A phenylalanine on one of the target's helices lay at the heart of the site, surrounded by nonpolar side chains of a nanobody. The target was an HPr family phosphocarrier protein from an unclassified Butyrivibrio.

Target sequence: MKIIDYVITDPEGVHALPAGGLVKLAQSFSSTITAKGNGQETDVKHVFGLVGLGVKCGQTLSITFAGEDEDQAADALYRYLKDNL

Starting nanobody: ELQLVESGGGLVQAGGSLTVSCAASGRTSNIPVEGWSRQAPGKERELVAGINRNGNTVYADSVKGRFTISRDNAKNTLYLQMNSLKPEDTAMYYCAAVLRRRRGGGWVLGDPYWGQGTQVTVSG

All structures and outcomes here were computed rather than measured, with each effect judged by comparing predicted interfaces. Residues are numbered sequentially along each chain, not by an antibody scheme. Every trial edited the nanobody and was compared with the best design so far, called the parent sequence.

Trial 1 made V98I in CDR3, where valine rested against the target's Phe48. The variant ranked lower than the parent sequence. It could not be placed confidently on the target, so crowding by the extra methyl group was only a possible explanation.

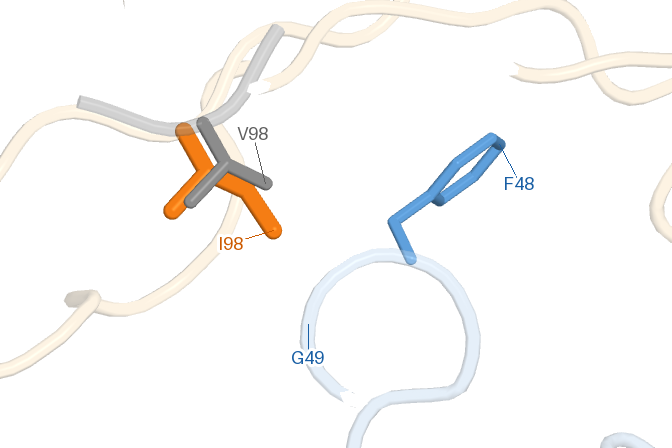
V98I beside target Phe48 and Gly49, with the old side chain gray, the new one orange and target residues blue. Here and below, any dashes link polar atoms that lie close in one sampled model; a bond that most other predictions lack is treated as absent in the text.

Trial 2 combined Y59M+L109S. Tyr59 in CDR2 grazed target Ala16, while Leu109 in CDR3 paired its backbone with target Glu41 and covered Thr42, Gly49 and Gly52. The pair scored far below the parent sequence, and no reliable pose emerged. Serine probably left the glycine patch uncovered, though Y59M may have contributed.

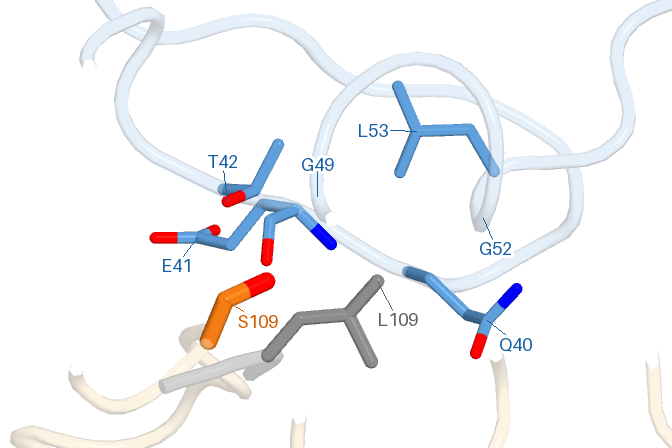
L109S overlaid on the parent sequence's pose, near target Glu41, Thr42, Gly49 and Gly52.

In trial 3, N56D+G106I changed two marginal contacts: Asn56 in CDR2 with target Lys56, and Gly106 in CDR3 with target Gly39. This variant outperformed the parent sequence in silico and replaced it. Asp56 formed a salt bridge with the lysine, and Ile106 lay across target Lys36, Gly39, Gln40 and Glu41. Charge pairing, broader packing or both could explain the gain.

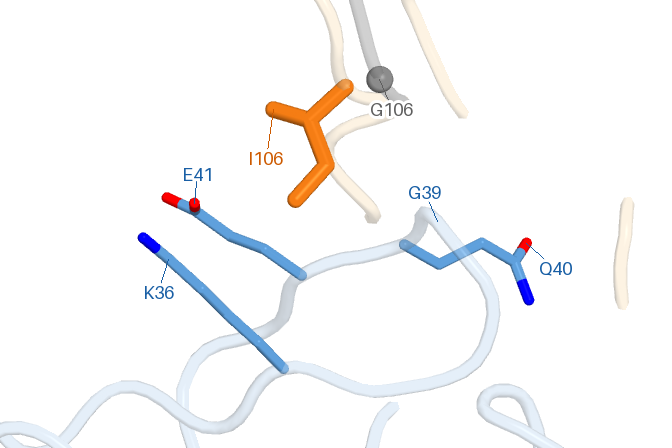
G106I with target Lys36, Gly39, Gln40 and Glu41.

Trial 4 tested E34M+D111P. Glu34 in CDR1 brushed target Phe48, and Asp111 in CDR3 sat near the like charge of target Asp43. The result was about level with the parent sequence, which was kept. Met34 found no lasting contact, and Pro111 just reached target His46. Any relief of repulsion was apparently small or offset.

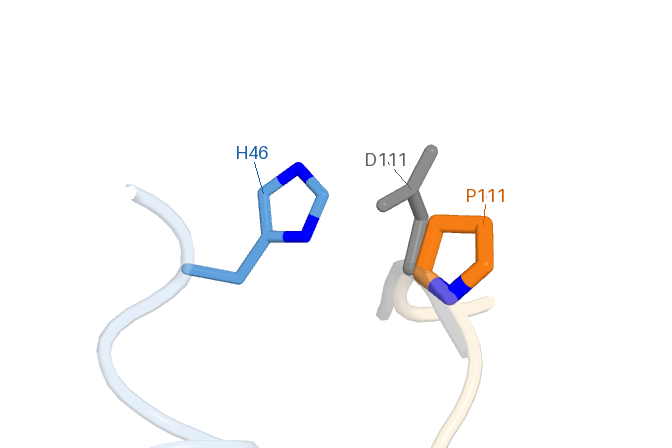
D111P next to target His46.

Trial 5 brought I106T+L109Y to CDR3. Ile106 spanned target Lys36 and Gly39 through Glu41, while Leu109 leaned on target Gln40, Gly49 and Gly52. The variant underperformed in silico. Tyr109 added hydrogen bonds to Gln40 and the Gly52 backbone, but Thr106 no longer packed against Lys36 or Gly39. The new bonds may not have repaid the lost packing or the cost of fitting a ring.

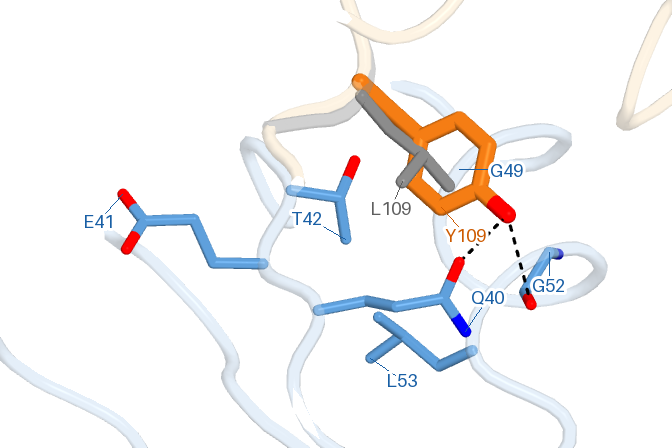
L109Y among target Gln40, Thr42, Gly49, Gly52 and Leu53.

Trial 6, L109N+G110N, replaced the same leucine and its CDR3 neighbor Gly110, which had no consistent target contact. It ranked far lower than the parent sequence, with its placement uncertain. A polar amide may have suited the leucine's niche poorly, or the loop may have needed glycine's flexibility.

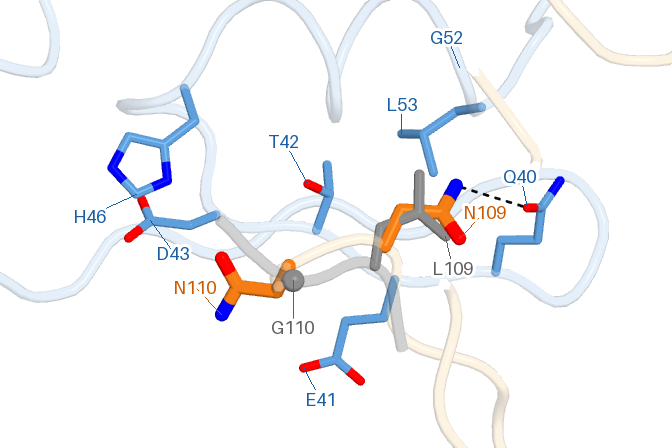
L109N+G110N near target Gln40, Thr42, His46 and Gly52.

Trial 7 used I106G+V108Y in CDR3, removing the isoleucine that reached target Lys36 and enlarging a valine that touched target Glu41. It roughly tied with the parent sequence and was not adopted. Gly106 only skimmed target Gly39, Tyr108 met Glu41 and Thr42, and the salt bridge from binder Glu44 to target Lys24 disappeared. The tyrosine's wider reach may have balanced the losses.

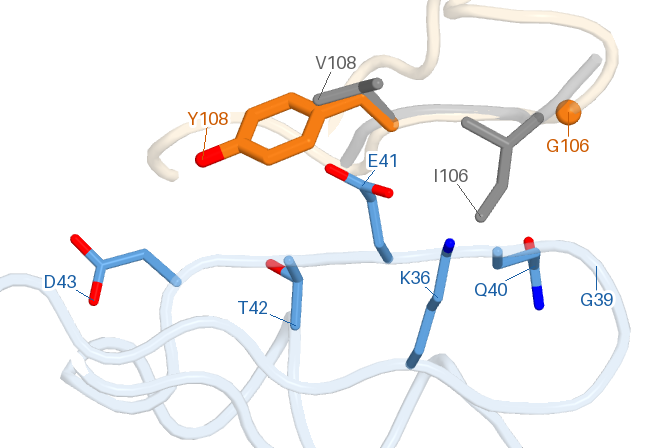
I106G+V108Y along target Lys36 and Gly39 through Asp43.

Trial 8 placed N52L in CDR2, where asparagine had no stable partner on the target. The edit scored above the parent sequence and was carried forward. Leu52 lightly touched target Val51, Gly52 and Gly54. Elsewhere, binder Val33 gained contact with Phe48, and binder Arg100 hydrogen-bonded to Gln40. A nonpolar side chain plausibly suited this helix end and helped its neighbors settle.

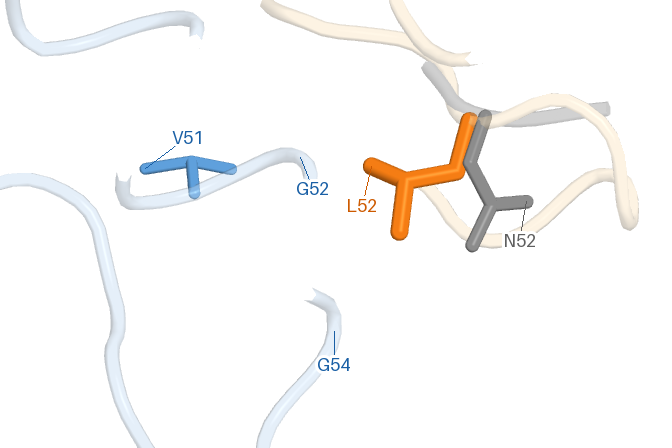
N52L facing target Val51, Gly52 and Gly54.

In trial 9, L109T+P112Y altered the CDR3 leucine over target Gly49 and Gly52, along with a proline set against target His46. The variant underperformed by a wide margin in silico and yielded no trustworthy pose. Threonine may have been too short or tyrosine too bulky, but their effects could not be separated.

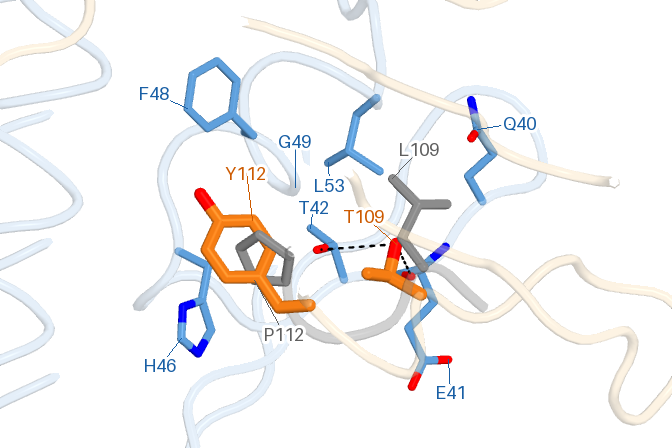
L109T+P112Y near target Thr42, His46, Phe48 and Gly49.

Trial 10 made G50R at a CDR2 glycine on the fringe of target Phe48. It scored far below the parent sequence. The complex could not be modelled with confidence, but a long, charged side chain probably had no room beside the ring.

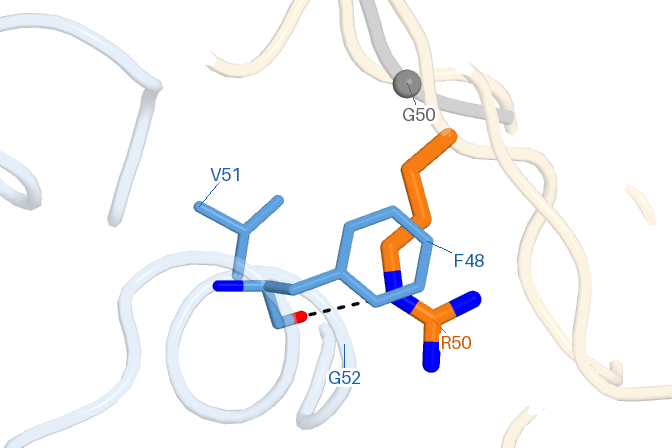
G50R with target Phe48, Val51 and Gly52.

Trial 11 turned to W107S in CDR3. Trp107 lay against target Gln40 and made backbone hydrogen bonds with Gly39 and Glu41. Serine ranked lower. It kept the Gln40 and Glu41 contacts, but the Gly39 bond vanished, as did much of binder Ile106's packing. The tryptophan seemed to brace this stretch of the loop against the target's strand.

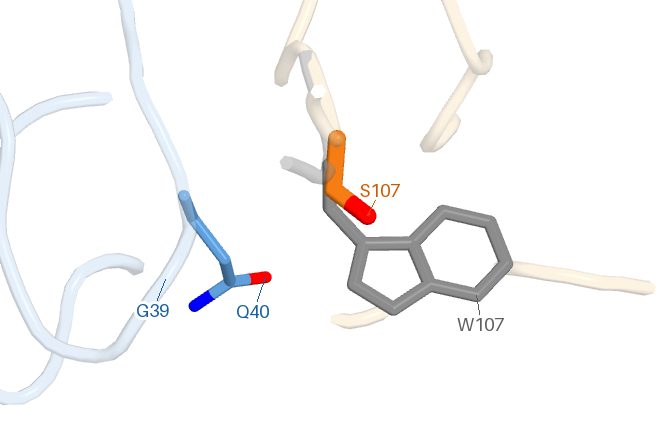
W107S beside target Gly39 and Gln40.

Trial 12 paired P32A+V108H. Pro32 in CDR1 had only glancing contact with target Gln40, as Val108 in CDR3 now did with Glu41. The variant ranked higher and became the parent sequence. His108 packed against Glu41 and hydrogen-bonded to it, while Ala32 stayed peripheral. Binder Leu109 gained a backbone hydrogen bond to Thr42, though Arg100 lost its bond to Gln40. Histidine offered the more visible explanation, but neither edit was tested alone.

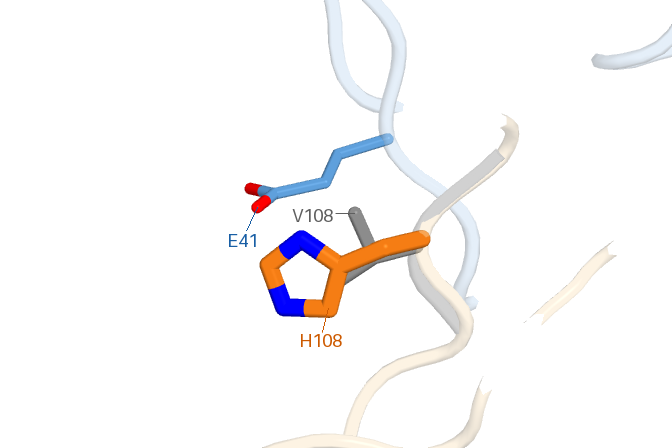
V108H alongside target Glu41.

Trial 13 tested D111P by itself, at a CDR3 aspartate that now touched and hydrogen-bonded to target His46. It scored about even with the parent sequence, which stayed. Pro111 made only faint contact with the histidine, suggesting that the bond was worth little or that proline's rigidity compensated.

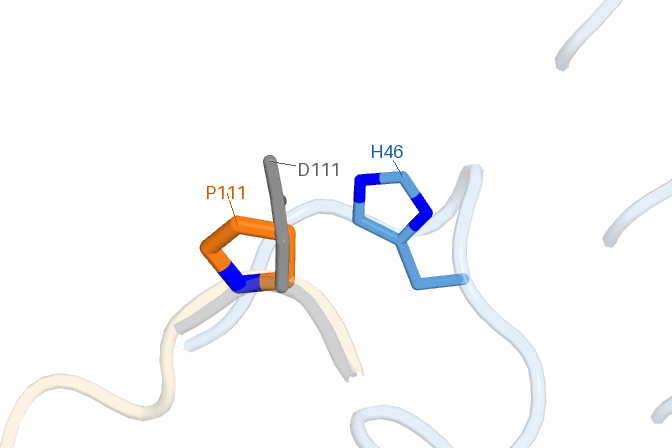
D111P and the target's His46.

Trial 14 introduced G35L at a CDR1 glycine that scarcely met target Phe48. The variant ranked far lower than the parent sequence. Leu35 did reach the ring, but binder Val33 lost Phe48, binder Leu47 lost target Val47, and His108 lost its bond to Glu41. The added bulk probably wedged existing contacts apart.

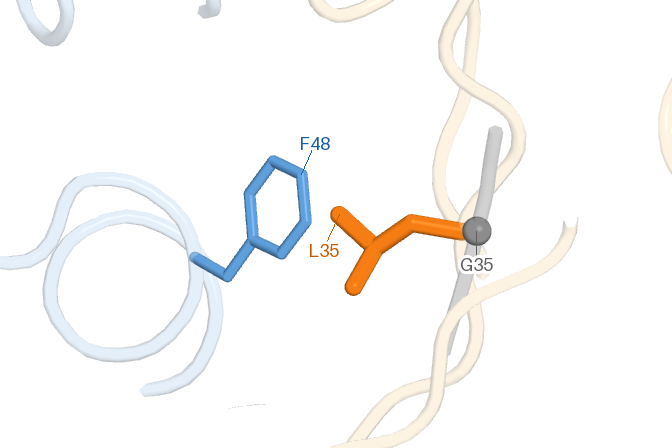
G35L next to target Phe48.

Trial 15 joined W107Q+L109Y in CDR3, where both original residues touched target Gln40 and paired with the Glu41 backbone. It underperformed heavily in silico. The backbone pairing survived, and Tyr109 again hydrogen-bonded to target Gln40 and Gly52, but binder Val33 and Asp111 lost their packing against Phe48 and His46, respectively. Either the missing tryptophan or the larger tyrosine could have disturbed the fit.

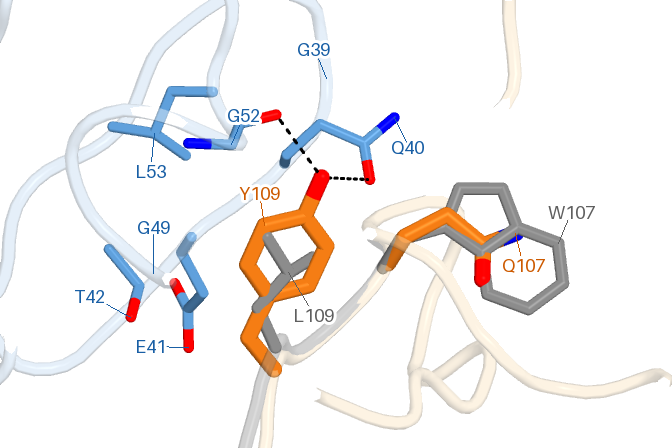
W107Q+L109Y with target Gly39 through Thr42, Gly49 and Gly52.

Trial 16 made A32L in CDR1, where alanine sat just within reach of target Gln40. Leucine scored far below the parent sequence. It pressed against target Gln40 and Gly52, while binder Leu109 traded its backbone hydrogen bond to Thr42 for packing. These modest shifts did not explain so large a drop.

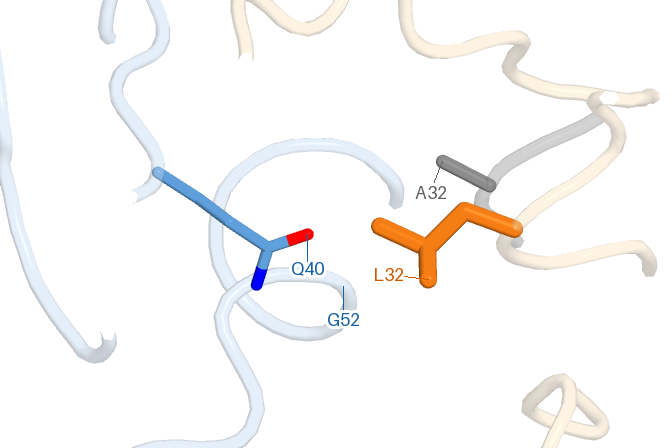
A32L near target Gln40 and Gly52.

In trial 17, G50D replaced the CDR2 glycine bordering target Phe48. This variant ranked far lower than the parent sequence. Asp50 lay against target Phe48 and Val51, and binder Val33 came away from the ring. As with arginine, the likely cost was putting bulk and charge into a tight, nonpolar space.

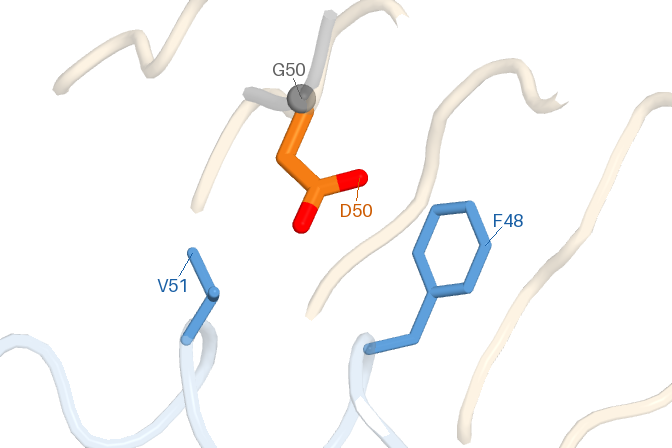
G50D beside target Phe48 and Val51.

Trial 18 made G35Y at the CDR1 glycine flanking target Phe48. Tyrosine underperformed the parent sequence by far in silico. It touched target Phe48 and Val51 and hydrogen-bonded to the backbone of Phe48 and Gly52, yet binder Val33, Leu47 and Leu52 all lost packing. Like leucine here, it appeared to gain contacts at its neighbors' expense.

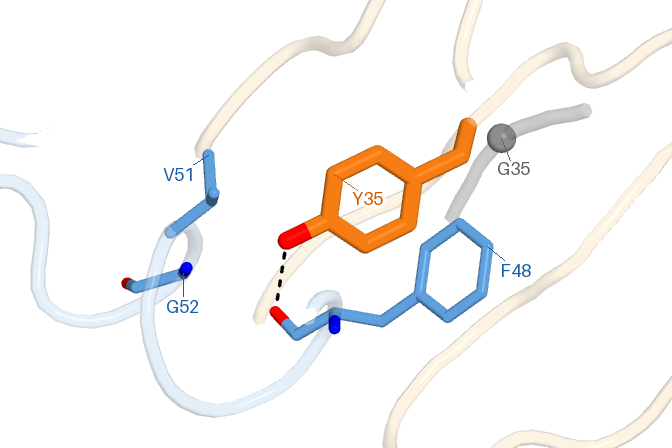
G35Y among target Phe48, Val51 and Gly52.

The best design overall came from trial 12 and carried P32A+N52L+N56D+G106I+V108H. It ranked far higher than the start, with a confidently predicted interface.

Final nanobody: ELQLVESGGGLVQAGGSLTVSCAASGRTSNIAVEGWSRQAPGKERELVAGILRNGDTVYADSVKGRFTISRDNAKNTLYLQMNSLKPEDTAMYYCAAVLRRRRGGIWHLGDPYWGQGTQVTVSG

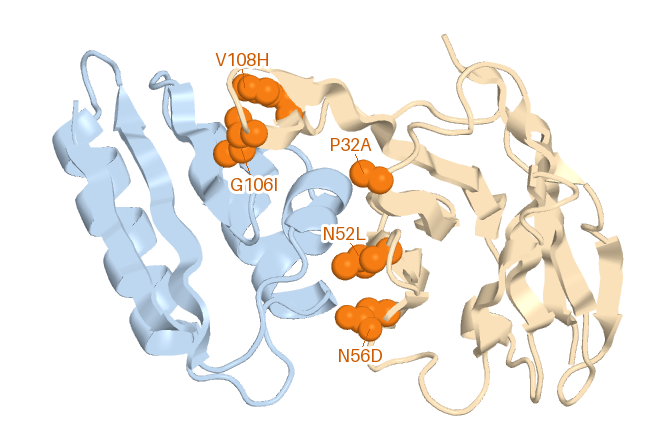
The final complex, with the target pale blue, the binder pale orange and side chains that differ from the start as orange spheres.

Against this target, the predictions favored a snug nonpolar pocket for Phe48, built from binder Val33, Leu47, Ala96, Val98 and Trp114, with glycines at 35 and 50 apparently leaving the necessary room. They also favored a CDR3 backbone paired with target Gly39 and Glu41, supported by the large ring of Trp107. Leucine looked best at binder position 109, over the helix glycines, although every replacement came with another edit.

Around that core, the predictions preferred leucine to asparagine at binder position 52. An acid at 56 facing target Lys56, a nonpolar side chain at 106 and a hydrogen-bonding histidine at 108 each belonged to a favored pair of edits, while position 111 tolerated proline. Framework Glu44 and Lys64 supplied salt bridges to target Lys24 and Glu12. The predictions argued against added bulk at binder positions 35, 50 and 98, leucine at 32, charge at 50, and new contacts that displaced the existing packing.